# A minibinder interface with a DUF952 domain-containing protein

The target is a eukaryotic DUF952 domain-containing protein, or possibly a single domain of it, with the sequence: MELTTGPERIFKLCVADESARFQAAGTIRSELDAADGFIHLSDRTSAPVVAGLFFSTAKDLRLIELASSKLAPLSWVVGKMGDAAPTPAEGELAIHYLIPEGCVHVFGAGGVPTSAIVREEAVPLGADGKHVFPDWL

The starting design is an 83-residue minibinder: SEEEERARKLLMKARYIQSPSLLKMLVEDMKEVMRDLGLSPEDLIDRVERAAEEMKREGVMEDEFLDEAFETFKRVLEEALAQ

Predicted complex (target, then binder):
Amino acid sequence: MELTTGPERIFKLCVADESARFQAAGTIRSELDAADGFIHLSDRTSAPVVAGLFFSTAKDLRLIELASSKLAPLSWVVGKMGDAAPTPAEGELAIHYLIPEGCVHVFGAGGVPTSAIVREEAVPLGADGKHVFPDWL
Amino acid sequence: SEEEERARKLLMKARYIQSPSLLKMLVEDMKEVMRDLGLSPEDLIDRVERAAEEMKREGVMEDEFLDEAFETFKRVLEEALAQ
């Protein structure tokens, strides 16, 4: 079975200050996103992994759930690490879904508006050094 | 152990390198681990390889996923040292 589209539920990990800036600007774009030229998102299985790898000491981690259907018009490109990044058609987003890692990379000038947010929650750092994700993940 | 955990993290980060920014972060992490633990590059490679083999035995991920992570790790480290 071969995937041709990605998940409806996709996620942004960020720190509290970043979340505030996204809301003020109306768009989701971290400094990392700006430097790389695409928006870094995760599927539900990779979000905890990304937290442990890249946010391991963050005490103010936030999890933002987005609805990919709210990013239309868009096209999906399902691939794997090392595949060439997609080029979005004018006026559209192109989303590179990299499996099995679960990375969801959004390309396109329109970006990811905060209107695509379904919900947001704090993800506290537990005493064991692991983030405690919400039950709804 | 801390040493084993750091090796596993480097292995997993290598699998998630999808951008120039993340590559830079991995290289800095590799250097930090070698410095903190007093490891040569060859020692670090050996430790990350052992971590990959242990994770395969644990069955938490596909063998191919871990093999590709290790190959990427080695390539990144070798390129970083060549500069």

The site combines a hydrophobic patch with acidic side chains. Target helices supply V49, V50, G52, L53 and F54, along with L32, A35 and D36. Strands contribute H40, L98, C103 and H105, and loops add F38, S56, M81, G82 and E101.

The starting binder rests M12, K13 and Y16 of helix 1 against target L53, while its R15 forms a salt bridge with target E101. The following loop carries Q18 and S19, and helix 2 presents S21 and L22. Binder S19 and S21 both hydrogen-bond to target D36, and F65 of helix 4 lies against target P100 and E101.

None of these binders has been made or assayed, so all structures and binding effects are computed predictions. Each trial mutates the binder and is compared with the parent sequence, the best design up to that point.

## The first helix and the residues that follow it

Trial 1 introduces I17G, and the modelled interface improves. This loop position has little direct contact: isoleucine grazes target M81, and glycine grazes target F54. Binder Y16 even loses contact with target F54 and C103, as well as its hydrogen bond to the E101 backbone, so the contacts do not explain the gain. Glycine tolerates backbone angles that isoleucine cannot, which may ease the turn between the helices. I17G enters the parent sequence.

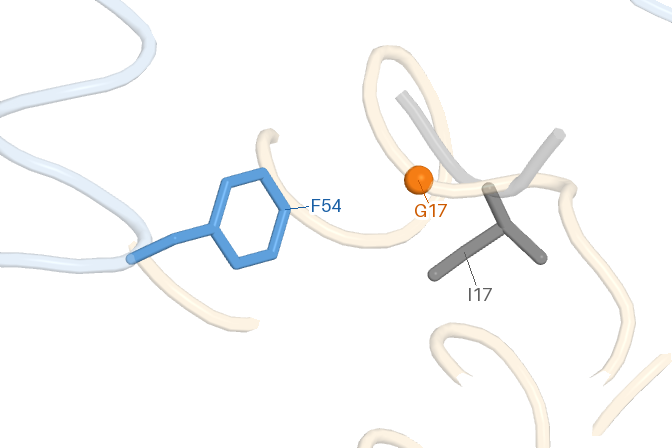
Binder I17G beside target F54, with the old side chain in gray, the new one in orange and target residues in blue. In every panel, a dashed line is a polar contact in that particular model; the discussion ignores those that don't recur across predictions.

Trial 2 combines K9E and F65Y, and the predicted effect is neutral. The lysine's hydrogen bond to target S56 disappears, and glutamate only brushes target G52 and L53. Tyrosine at 65 keeps the contact with target P100 but not E101. Either these contacts matter little here or the mutations offset one another. The parent sequence is retained.

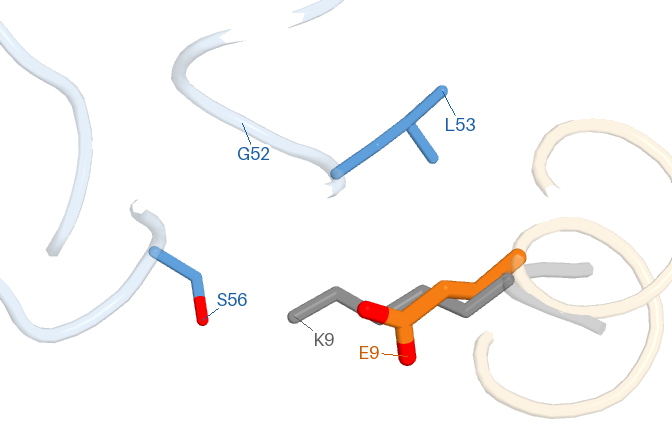
Binder K9E with target G52, L53 and S56.

With R15F and S21R, trial 3 yields a much poorer predicted binder. Phenylalanine lies against target P100 and E101 but cannot form the salt bridge. Arginine at 21, in contact with target L32, keeps the backbone hydrogen bond to target D36 but loses the one made by the serine hydroxyl. Both acidic residues thus lose a polar partner, and either loss could be responsible.

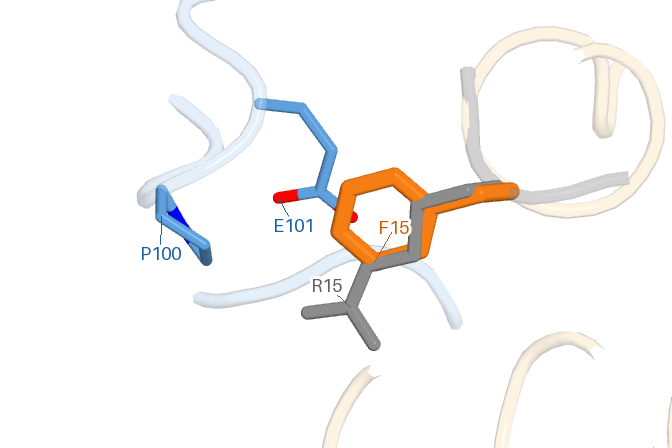
Binder R15F with target P100 and E101.

Trial 4 pairs R15V with Y16R and underperforms by a wide margin in silico. Valine touches target E101 without pairing with its charge. Arginine at 16 hydrogen-bonds to target S46 and the E101 backbone and reaches F54, but gives up the tyrosine's contact with L53. Binder K13 gains a hydrogen bond to the target L53 backbone, and binder S21 meets target L32. These additions may fail to repay the lost salt bridge, or the cost of placing a charge on a hydrophobic surface.

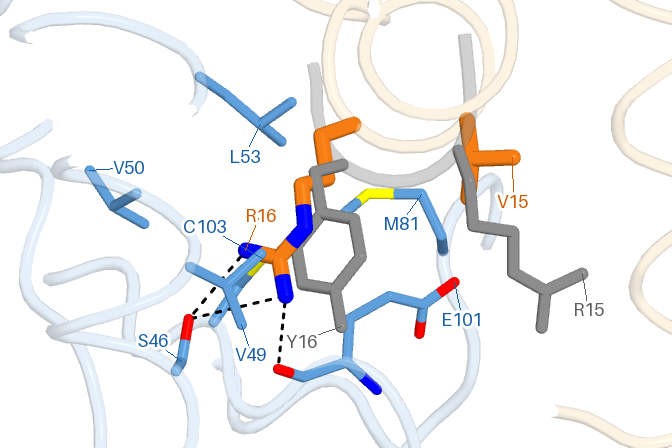
Binder Y16R and R15V with target S46, V49, V50, L53, M81, E101 and C103.

In trial 5, R15Y alone makes the modelled interface deteriorate. Tyrosine stays against target E101, but the salt bridge is gone and no hydrogen bond replaces it. This isolated change suggests that position 15 needs a polar interaction with the glutamate, and that covering it is not enough.

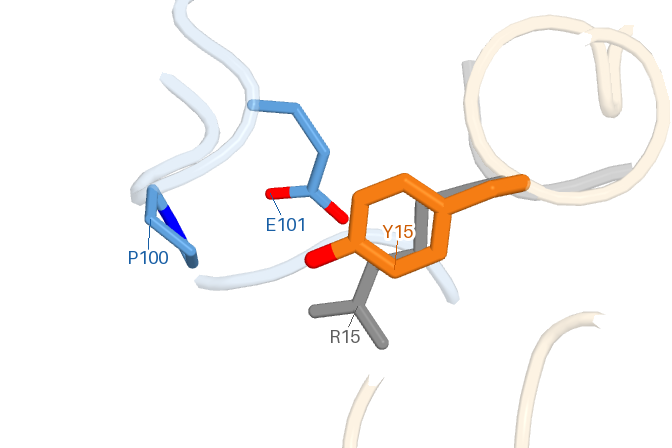
Binder R15Y with target P100 and E101.

## The periphery, the connecting loop and the hydrophobic patch

The charge reversal D63R, in trial 6, leaves predicted binding essentially unchanged. Neither side chain at this helix 4 position makes a persistent contact with the target, which probably explains the indifference. The mutation is not kept.

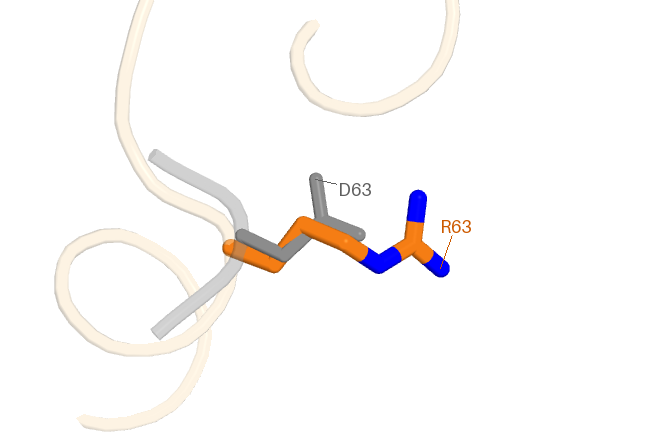
Binder D63R, with no target residue close enough to be drawn.

Trial 7 makes S19N, and the predicted effect is strongly negative. Asparagine still sits against target D36 and F38 but lacks the serine's hydrogen bond to D36. Binder Y16 regains contact with target F54, to little apparent benefit. An amide can donate hydrogen bonds, so the likely problem is geometry: the shorter serine places its donor where the carboxylate can accept it.

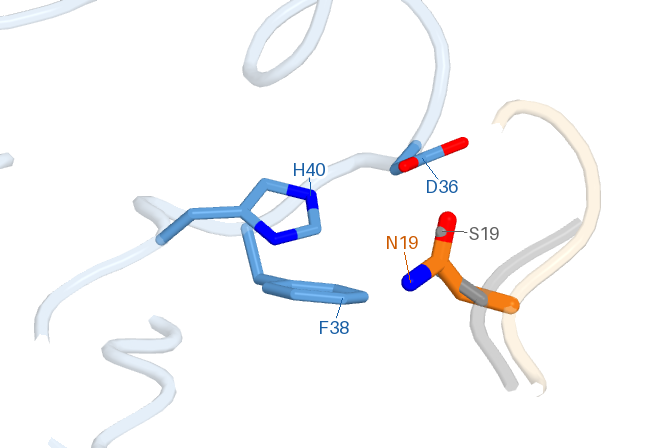
Binder S19N with target D36, F38 and H40.

K13R, in trial 8, performs on a par with the parent sequence in silico. Both side chains lie across target L53 and F54, and arginine adds a hydrogen bond to the L53 backbone. The long aliphatic segment they share may be what matters most. Lysine stays.

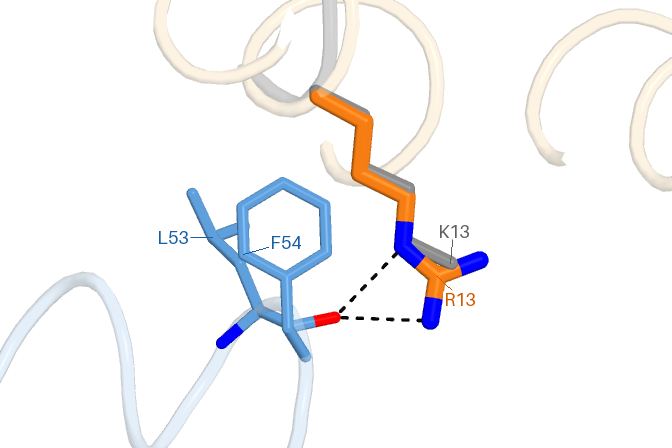
Binder K13R with target L53 and F54.

Trial 9 brings together R15S and Q18I, giving a far poorer predicted binder. Serine has only glancing contact with target M81 and E101, and the salt bridge is lost. Isoleucine at 18 also loosens the glutamine's contact with target M81. Binder Y16 gains contact with target V50 and a hydrogen bond to the E101 backbone, without rescuing the design. Serine is probably too short to engage the glutamate, although its effect cannot be separated from that of Q18I.

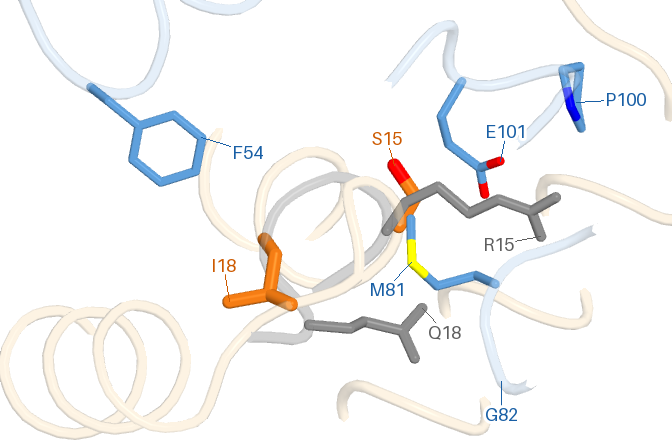
Binder R15S and Q18I with target F54, M81, G82, P100 and E101.

In trial 10, Y16F has no appreciable effect on the modelled interface. Phenylalanine preserves the contacts with target V49, L53 and E101, suggesting that the ring does the work and the hydroxyl is dispensable. Tyrosine remains in the parent sequence.

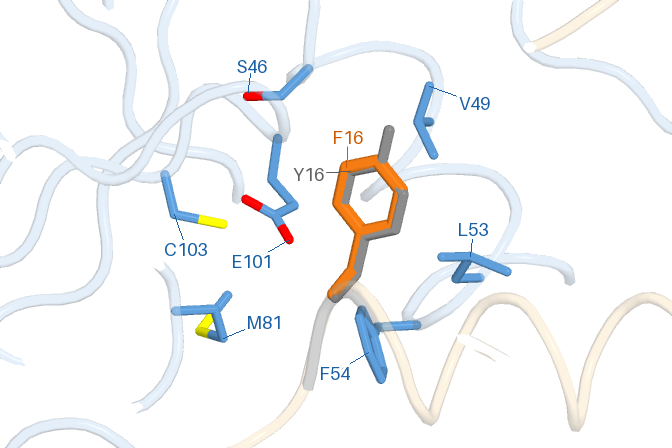
Binder Y16F with target S46, V49, L53, F54, M81, E101 and C103.

## The surfaces around target E101, D36 and F54

Trial 11 combines R15H and F65S and outperforms the parent sequence in silico. Histidine exchanges the salt bridge for a hydrogen bond to target E101 and also rests against target M81. Serine at 65 gives up the contacts with target P100 and E101. Elsewhere, binder K9 gains a hydrogen bond to the target G52 backbone and binder Y16 meets target F54 and M81, while binder L22 leaves target L32.

Among the replacements tried at 15, only histidine keeps a polar interaction with the glutamate, which fits the earlier outcomes. Removing the bulky F65 might also let helix 1 settle differently, so neither mutation can take sole credit. Both join I17G in the parent sequence.

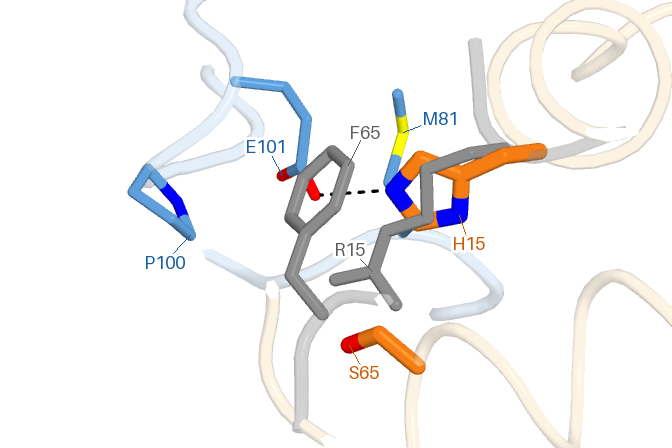
Binder R15H and F65S with target M81, P100 and E101.

L22V, in trial 12, is a poorer predicted binder. Leucine spans target H40 and F54, whereas the shorter valine reaches only F54. Binder K9 also loses its hydrogen bond to target S56, and binder Y16 its contact with target V49. Underfilling this spot may disturb how the binder sits as a whole.

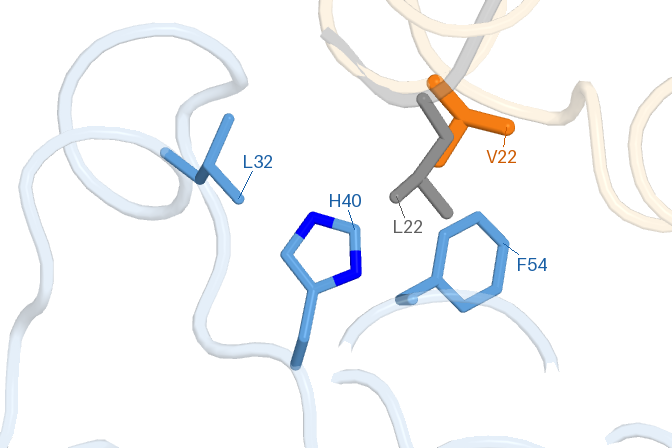
Binder L22V with target L32, H40 and F54.

With S19Y in trial 13, the modelled interface deteriorates sharply. Tyrosine contacts target D36, F38 and now H105, and binder P20 comes against D36, but the hydrogen bond from position 19 to D36 is lost. Binder Q18 parts from target M81 and the G82 backbone, and binder K9 from target S56. As with asparagine, a larger residue appears unable to replace the well-placed serine hydroxyl.

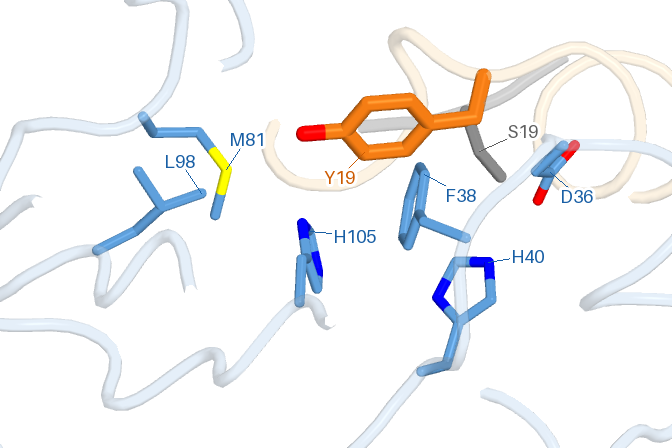
Binder S19Y with target D36, F38, H40, M81, L98 and H105.

Trial 14 tests Q18R, and the predicted effect is negligible. Arginine lies against target M81 and G82, but lacks the glutamine's contact with H105 and its hydrogen bond to the G82 backbone. Binder L22 regains target L32, while binder M25 loses target F54. Either long polar side chain seems acceptable here, and glutamine is retained.

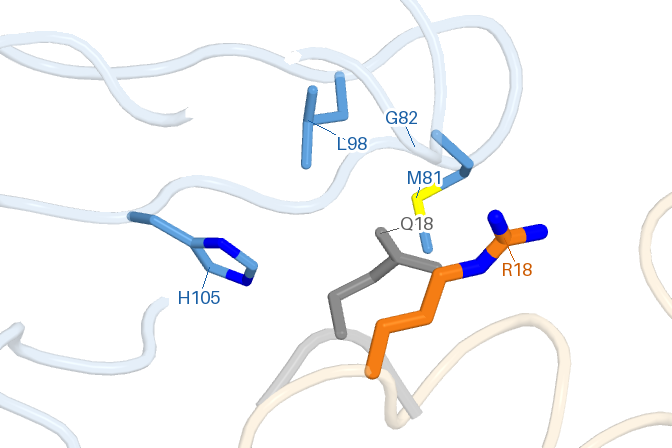
Binder Q18R with target M81, G82, L98 and H105.

The pair K9L and L22I, in trial 15, underperforms badly in silico. Leucine at 9 cannot make the lysine's hydrogen bonds to target S56 and the G52 backbone, and only skims L53. Isoleucine at 22, β-branched like valine, keeps target F54 but loses H40. Both changes plausibly contribute, though the neutral result involving K9E, on an earlier parent sequence, cautions against blaming position 9 alone.

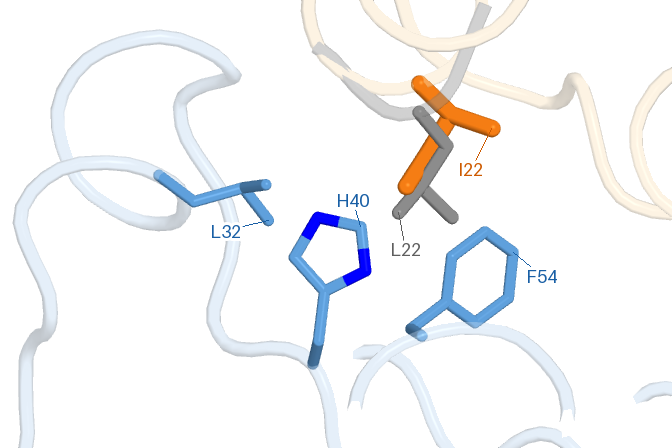
Binder L22I with target L32, H40 and F54.

Trial 16 makes K9R and L22M, and the predicted effect is negative. Arginine keeps the hydrogen bonds to target S56 and the G52 backbone and adds one to the L53 backbone. Methionine keeps target H40 and F54 and adds L32. The losses fall mainly elsewhere: binder Y16 leaves target M81, binder Q18 loses its hydrogen bond to target G82, and binder M25 leaves target F54. The longer side chains may shift their neighbours, but their effects cannot be told apart.

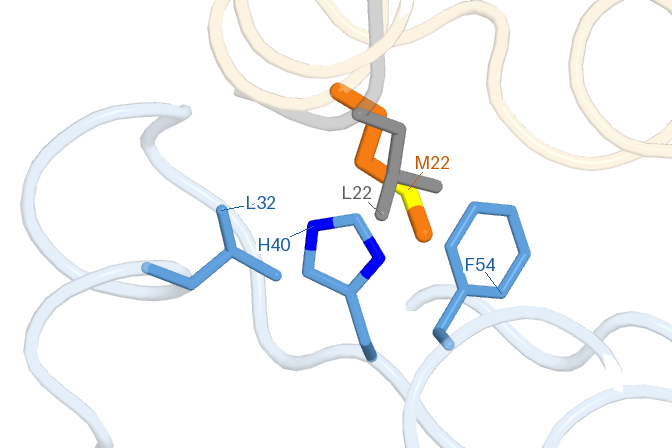
Binder L22M with target L32, H40 and F54.

## What the target asks of a binder

The best design comes from trial 11 and carries R15H, I17G and F65S. It is a far better predicted binder than the starting design, and its interface is modelled with confidence. Its sequence is: SEEEERARKLLMKAHYGQSPSLLKMLVEDMKEVMRDLGLSPEDLIDRVERAAEEMKREGVMEDESLDEAFETFKRVLEEALAQ

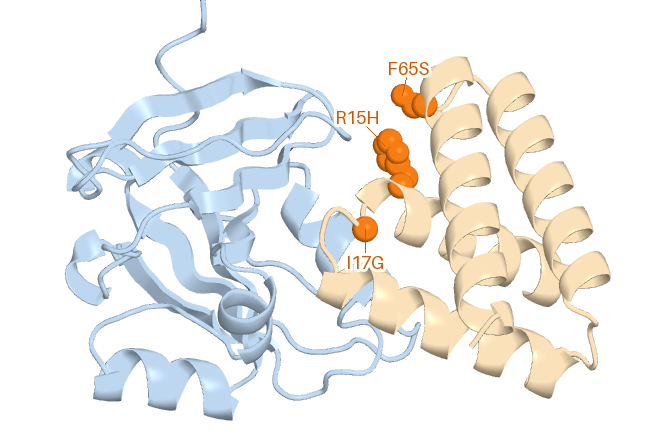
The whole final complex, with the target in pale blue, the binder in pale orange and the side chains that differ from the start as orange spheres.

The predictions favor precise polar partners for the target's acidic residues. Target D36 is best served by serine at binder position 19, supported by S21, which was changed only alongside another residue. Target E101 calls for a hydrogen bond or salt bridge from position 15, with histidine, accompanied by serine at 65, ranking above the original arginine and phenylalanine.

Over the hydrophobic patch, the models favor an aromatic ring at binder position 16, lysine or arginine at 13, and leucine at 22 to span target H40 and F54. Binder M12 and M25 add untested contacts with target L53 and F54, respectively. Glycine is preferred to isoleucine at 17, glutamine and arginine both suit 18, and lysine remains a reasonable choice at 9.

The changes to avoid, on these predictions, are larger residues at 19, β-branched residues at 22, and side chains at 15 that touch target E101 without bonding to it.